# Side-chain swaps in a minibinder against aspartate kinase

A binder at this site on aspartate kinase faced a mixed chemical problem. The surface offered strands with backbone groups available for hydrogen bonding, a leucine-rich helix, and several positively charged side chains. Covering such a surface means burying nonpolar atoms while finding partners for polar groups that lose their water.

Target sequence: MQAYSAKIPLAGIKLSNELFLIRLSSSSSSVDTRSALCQILAENRINIQFLTGSAPGELSAVTGCVAAKYRARVKELLLAGVGFEAKPEFVSSVGLLSLFPHRASLKILGLSLLALGRSGVPIYAMASSLSVLSFITDYARLLEATKALKEYFDLPPEPITIPRSNNGTQQEMSS

The starting minibinder, 77 residues long, met the site with two strands, two helices and their loops.

Starting sequence: MKKKKKRLVFFFDFKEKRGFTVKDSLKVVREIKKEIKDEFDEDLKELDEVEEEVEEEVDDGEEAEPLKFSFYIYEVN

The predicted pose of the binder on its target:
Amino acid sequence: MQAYSAKIPLAGIKLSNELFLIRLSSSSSSVDTRSALCQILAENRINIQFLTGSAPGELSAVTGCVAAKYRARVKELLLAGVGFEAKPEFVSSVGLLSLFPHRASLKILGLSLLALGRSGVPIYAMASSLSVLSFITDYARLLEATKALKEYFDLPPEPITIPRSNNGTQQEMSS
Amino acid sequence: MKKKKKRLVFFFDFKEKRGFTVKDSLKVVREIKKEIKDEFDEDLKELDEVEEEVEEEVDDGEEAEPLKFSFYIYEVN
Repeated sequence: MQAYSAKIPLAGIKLSNELFLIRLSSSSSSVDTRSALCQILAENRINIQFLTGSAPGELSAVTGCVAAKYRARVKELLLAGVGFEAKPEFVSSVGLLSLFPHRASLKILGLSLLALGRSGVPIYAMASSLSVLSFITDYARLLEATKALKEYFDLPPEPITIPRSNNGTQQEMSS
Repeated sequence: MKKKKKRLVFFFDFKEKRGFTVKDSLKVVREIKKEIKDEFDEDLKELDEVEEEVEEEVDDGEEAEPLKFSFYIYEVN
């Protein structure tokens, strides 16, 4: 019940273009799934839009996101990835929602989780840095997630997400 | 000696593709509290406030699938 507290102001919010989510996992701790994913993407000049870490000594796993336009190419590269013992899993259409707090705050993190829990969107991954709190959910539900967050936060107007279609011949370095 | 306030950085990876629930948010908040040491008094108080609010919204009578996730916390000076 939001009646107990005033909305917390945030400095900003950003919604990504459509992304493709990749999970690599291995039962062997000797397999460095993060390095394997990063090497394949770098060799093929595919920018990483999001990347998780894992705790030392845990089962080796990584979650990463790339622009959706690379979906078919990345699937081919990873499924043909002879020589590493990681099993790839994919989510075809995700989006990255980023909140920019005025200060690092576990209250903001906790209320964000509550808000997203009320909306029922999936959370595939999240990351908190010193200045950004980021969530990965279904691309089609980014606006639904944003609406849920507005129940707890004063958000500035969202930037309009415009599909990348510049000249179509430029570098595809970022979206 | 007065030390600079330490700050925490988090990474979470959720293994399930199902919708996230209010009960899941409570579980995550509680797991974060378990990992944060007593020296983070201000952060713990903030999480206590969130936990109280979330508890008011949880339907204890509703069965929920266990949430599977992993996370890692870094301390930054």

Every structure and binding outcome here was computed, and none was measured. Each mutant was made from the running best, initially the starting design, and compared with it.

## F12V and Y72T

The binder with F12V and Y72T was predicted to match the running best. In its first strand, Val12 kept the packing and backbone hydrogen bond that Phe12 had made with target Met126. In its second, Tyr72 had rested on target Ala55 and Pro56, whereas Thr72 only grazed Ser54 and Ala55. Neither ring seemed essential, but the swaps were not kept.

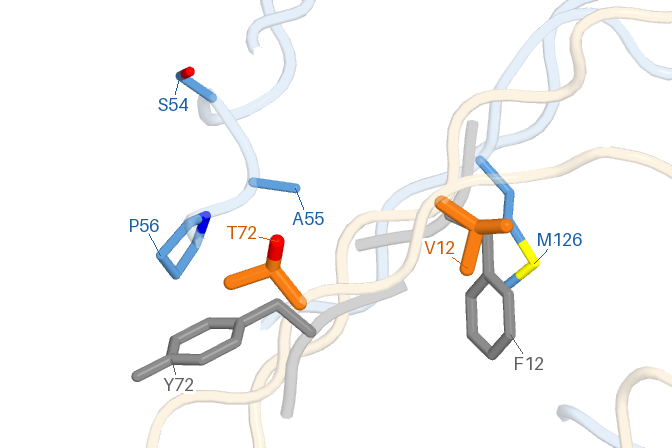
F12V and Y72T, with old side chains in gray, new ones in orange, and target Ser54, Ala55, Pro56 and Met126 in blue. Throughout, dashed lines are the polar contacts of just the one model drawn; the text counts only contacts that most of the models share.

## V28W

The computed effect of V28W was strongly negative for binding. Val28, in the binder's first helix, had touched target Leu113, and tryptophan reached Met126 as well. However, the binder shifted, and its Phe14 lost a backbone hydrogen bond to target Tyr124. The large ring probably could not fit without disturbing the strand pairing.

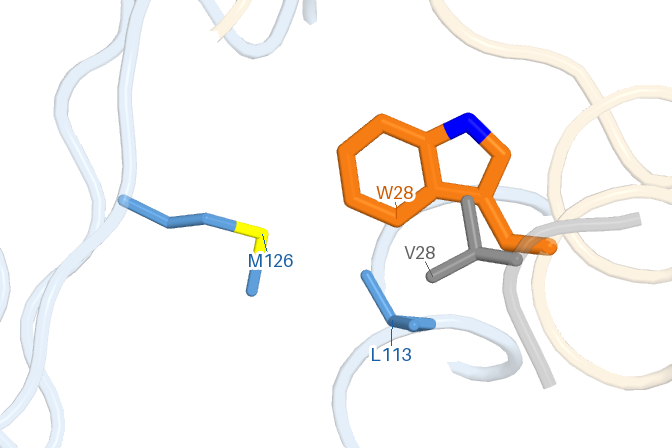
V28W beside target Leu113 and Met126.

## F12V

Carrying F12V alone, the modelled complex appeared as stable as the running best. Valine again preserved the packing and backbone bond with target Met126, suggesting that a smaller, strand-friendly hydrophobic residue was enough. With no gain, Phe12 stayed in the binder.

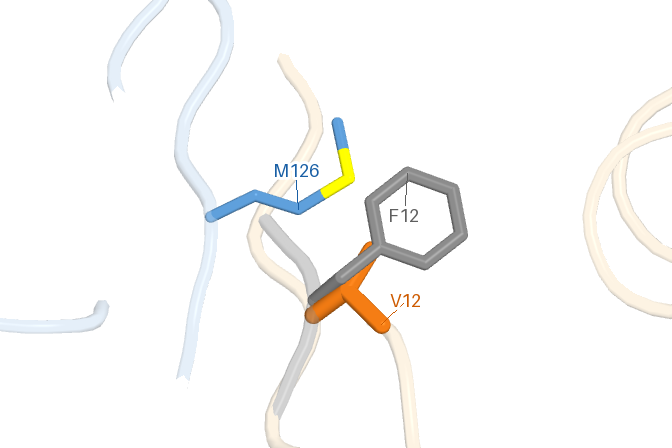
F12V beside target Met126.

## R7K

The R7K mutant was predicted to bind about as well as the running best and was not kept. Lysine lay against target Leu130 as the first strand's Arg7 had, plausibly because both have long hydrocarbon stems. A salt bridge from binder Glu57 to target Arg118 disappeared without evident cost.

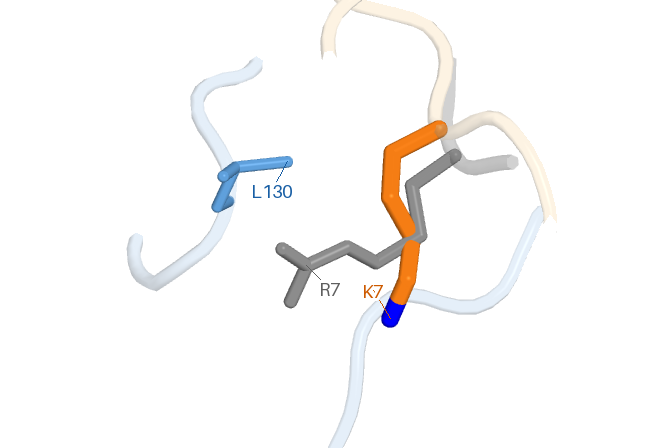
R7K next to target Leu130.

## F14Y and E56H

Together, F14Y and E56H were computed to weaken binding. Phe14 of the first strand had nestled against target Ile123, Tyr124 and Met126, with its backbone bonded to Arg23 and Tyr124. Tyrosine retained only the packing against Tyr124. Binder loop position 56, previously without a steady partner, touched target Met1 as histidine. A poorly accommodated tyrosine hydroxyl could explain the decline, but neither swap was tested alone.

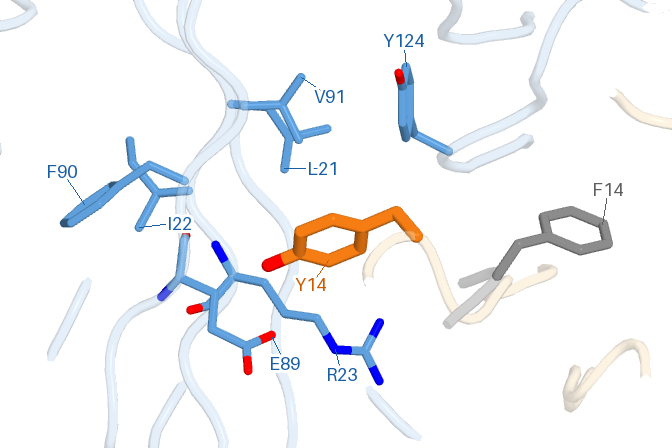
F14Y, with the old binder laid onto the new pose, near target residues including Arg23, Phe90 and Tyr124.

## S25N

With S25N, the predicted complex looked far less stable than the running best. Ser25 of the first helix had sat against target Leu113, and asparagine added a hydrogen bond to that residue's backbone. Meanwhile, binder Phe20 lost contact with target Leu113 and Gly117. The new bond apparently could not repay the disruption of neighboring hydrophobic packing.

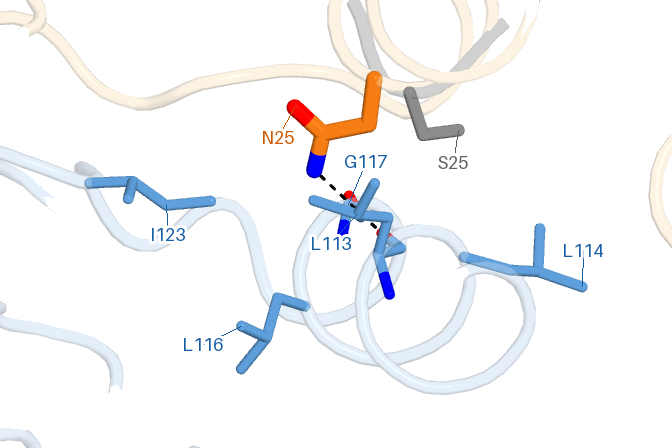
S25N among target Leu113, Leu114, Leu116, Gly117 and Ile123.

## D13L

The binder with D13L equalled the running best in predicted binding. Asp13 of the first strand had formed a salt bridge with target Arg23 and a hydrogen bond with Thr63. Leucine exchanged these for packing against target Thr52, seemingly an even trade, and was not carried forward.

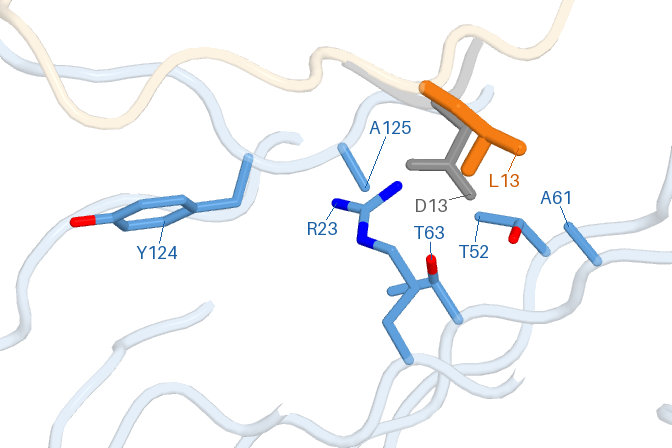
D13L with target residues including Arg23, Thr52 and Thr63.

## S25N and D43H

The computed outcome of S25N with D43H was a large loss in binding. Binder Asn25 again bonded to the backbone of target Leu113, while binder Phe20 again left Leu113 and Gly117. In the second helix, His43 touched target Leu106 as aspartate had. Since S25N had fared very poorly alone, it could account for the result, leaving histidine's effect unclear.

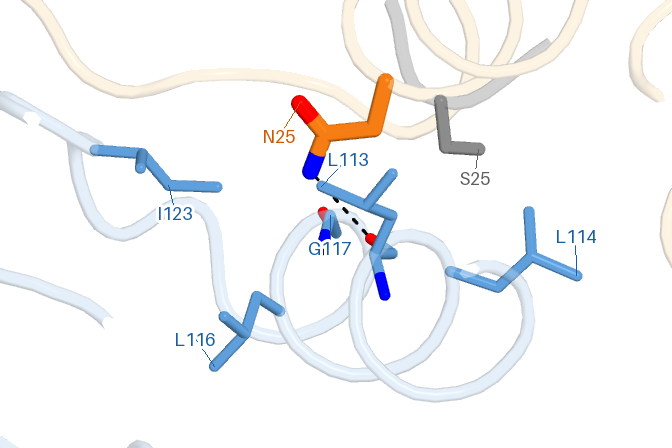
S25N in the double mutant, near target Leu113, Leu114, Leu116, Gly117 and Ile123.

## F12Y

Carrying F12Y, the modelled complex appeared less stable than the running best. Tyrosine still touched target Met126 but lost the backbone bond to it, and binder Phe10 came away from target Leu106. Given that phenylalanine and valine both served here, the polar hydroxyl or its added length was the likely difficulty.

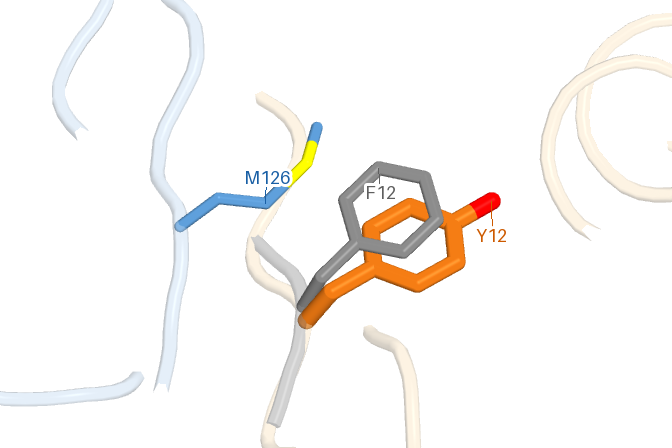
F12Y beside target Met126.

## R18M and V28A

The binder with R18M and V28A was predicted to fall far short of the running best. Its loop residue Arg18 had only brushed target Pro122, while Val28 had leaned on target Leu113. The mutant could not be placed reliably on the target, so no new contacts explained the loss or separated the swaps.

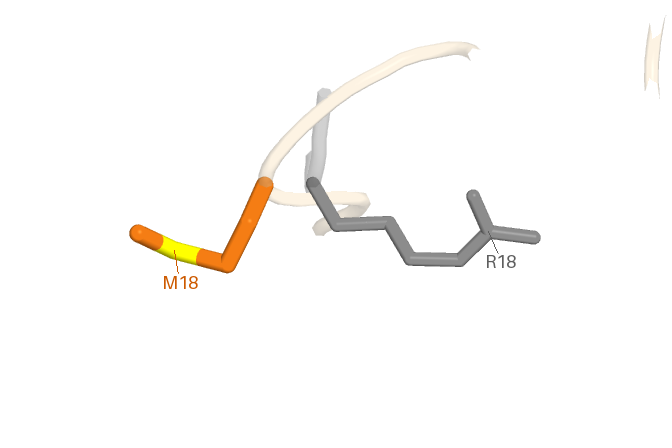
R18M, with no target residue close enough to be drawn.

## F12Y and F20K

Combining F12Y with F20K was computed to be strongly unfavorable for binding. The binder's loop residue Phe20 had covered target Leu113, Gly117 and Ile123 and made a backbone bond with Val121. Lysine gave these up and touched target Pro122 instead, while binder Tyr12 kept its backbone bond to Met126 this time. A charged side chain probably suited the nonpolar patch poorly, though F12Y had also been unfavorable alone.

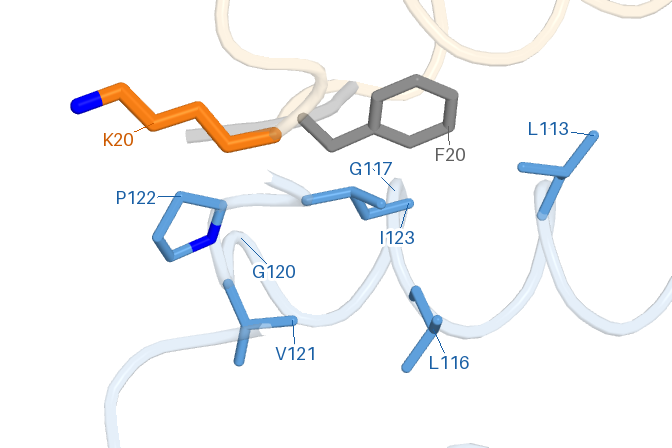
F20K with target residues including Leu113, Gly117, Val121, Pro122 and Ile123.

## D13Q and Y72T

With D13Q and Y72T, the predicted complex appeared more stable than the running best. Binder Gln13 gave up aspartate's salt bridge to target Arg23, but kept a hydrogen bond to Thr63, packed against it, and bonded to the backbones of Ala61 and Thr63. The longer amide can donate hydrogen bonds as well as accept them, which may have suited these target groups.

Binder Thr72 again only skimmed target Ser54 and Ala55. Its earlier appearance in a neutral mutant pointed toward glutamine as the source of the gain, although D13Q was never tested alone. Both swaps entered the running best.

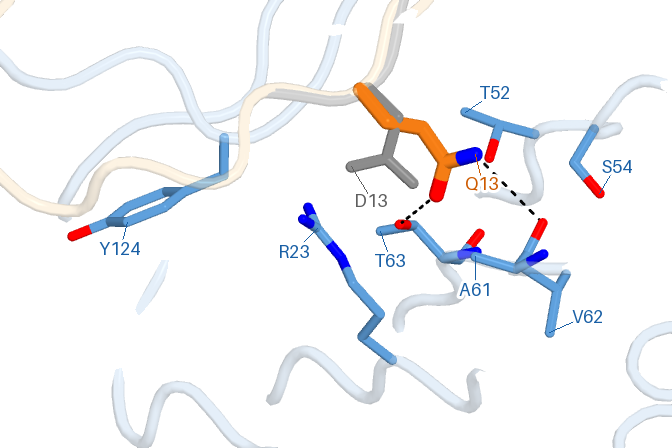
D13Q among target residues including Arg23, Ala61, Val62 and Thr63.

## D43P

The D43P mutant was predicted to underperform the new running best by a wide margin. Proline touched target Leu106 just as aspartate had, so the contacts did not explain the drop. Proline lacks a backbone amide hydrogen and restricts the chain, and it may have strained the binder's second helix.

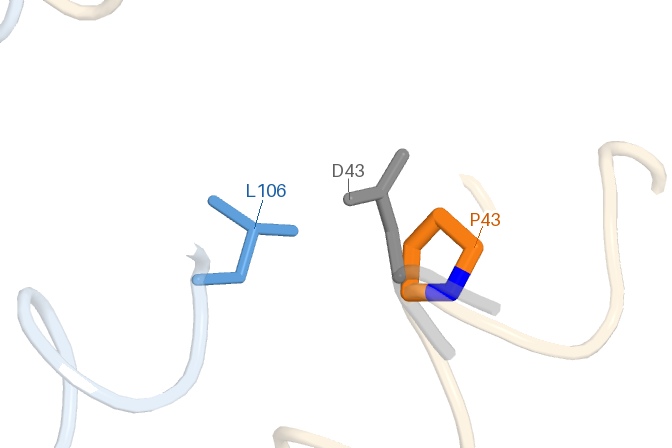
D43P next to target Leu106.

## V9L and F12Y

The computed effect of V9L with F12Y was sharply negative for binding. In the first strand, position 9 traded packing against target Ser129 for a backbone bond with Ser128, while binder Phe10 lost a bond to that serine. Binder Tyr12 left target Met126 for Arg23, and binder Gln13 and Phe14 lost bonds to target Ala61 and Arg23, respectively. The strand seemed broadly unsettled, though leucine's share in this was unresolved.

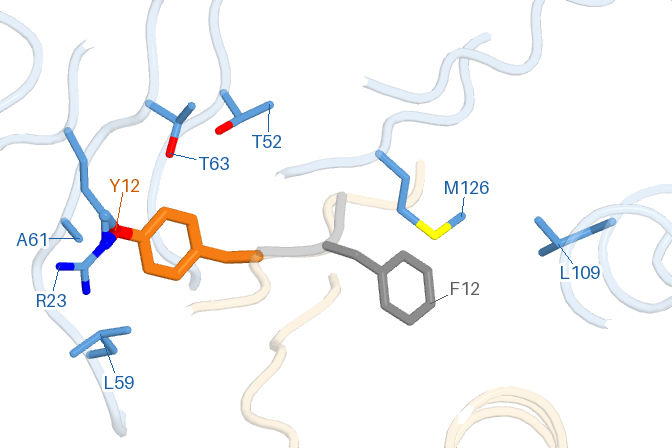
F12Y with target residues including Arg23, Ala61, Thr63 and Met126.

## R7Y and F10L

Carrying R7Y and F10L, the modelled complex looked much less stable than the running best. Binder Arg7 had lain against target Leu130, and binder Phe10 had contacted target Leu106 and Leu109 while pairing with the backbone of Ser128. No trustworthy arrangement emerged for the mutant. Losing an aromatic anchor was one possible cause, but either first-strand swap could have been responsible.

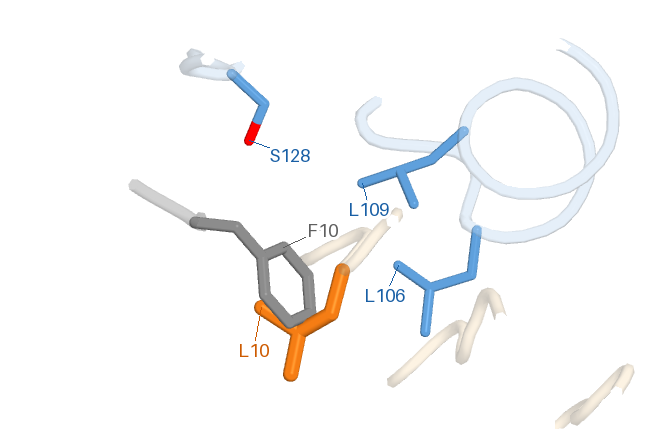
F10L, with the mutant laid onto the earlier design's pose, near target Leu106, Leu109 and Ser128.

## F11E

The binder with F11E was predicted to outbind the running best. Phe11 of the first strand had touched target Ala127, whereas glutamate formed a salt bridge with target Arg34 and rested against Thr52. Side chains alternate sides along a strand, so position 11 faced different surroundings from its hydrophobic neighbors. A negative charge probably complemented that more polar side, and the swap was kept.

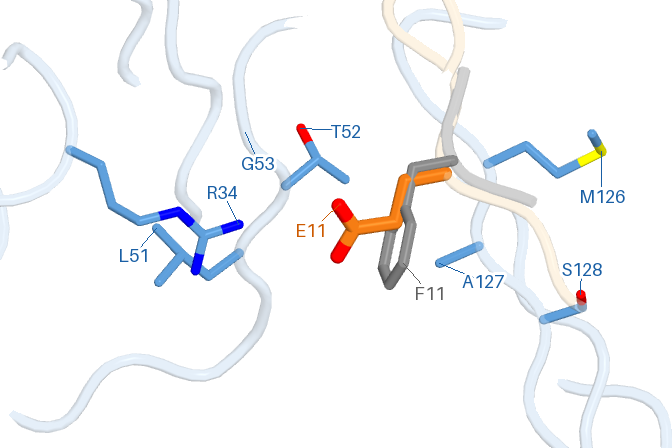
F11E with target residues including Arg34, Thr52 and Ala127.

## The design with F11E, D13Q and Y72T

The overall best design carried F11E, D13Q and Y72T. It was predicted to bind better than the start, with a confidently modelled interface.

Final sequence: MKKKKKRLVFEFQFKEKRGFTVKDSLKVVREIKKEIKDEFDEDLKELDEVEEEVEEEVDDGEEAEPLKFSFTIYEVN

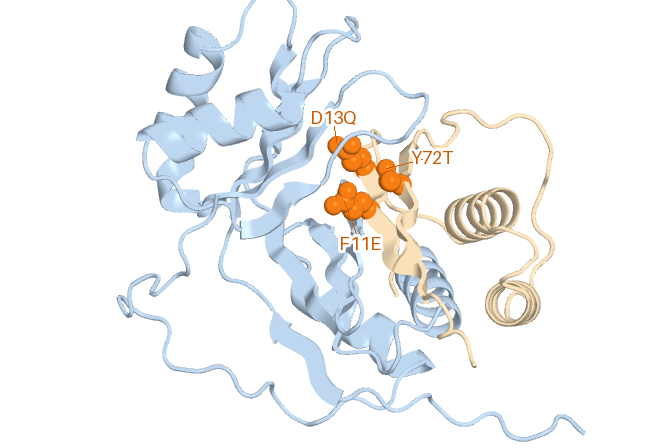
The final complex, with the target in pale blue, the binder in pale orange, and side chains that differ from the start as orange spheres.

The predictions favored a binder whose first strand paired with the target's backbone, joining binder positions 10, 12 and 14 to target Ser128, Met126 and Tyr124. Phenylalanine served at all three, and valine also sufficed at 12. On the strand's other face, the favored residues were polar: glutamate at 11 for target Arg34, and glutamine at 13 for target Ala61 and Thr63. Binder position 7 accepted lysine, and 72 needed no ring.

Along the target's helix, the best model retained binder Phe20, small Ser25 and compact Val28 around target Leu113. Binder Leu47 and Val50 covered further leucines, while Glu49 and Glu56 paired with target Lys107 and Arg118, although none of these four was probed alone.

The predictions argued against tyrosine at binder position 12, asparagine at 25, tryptophan at 28 and proline at 43. Less certainly, because the evidence came from paired swaps, they also discouraged replacing the phenylalanines at 10, 14 and 20. An added contact was a poor bargain in these models when it disturbed the strand pairing or the hydrophobic packing beside it.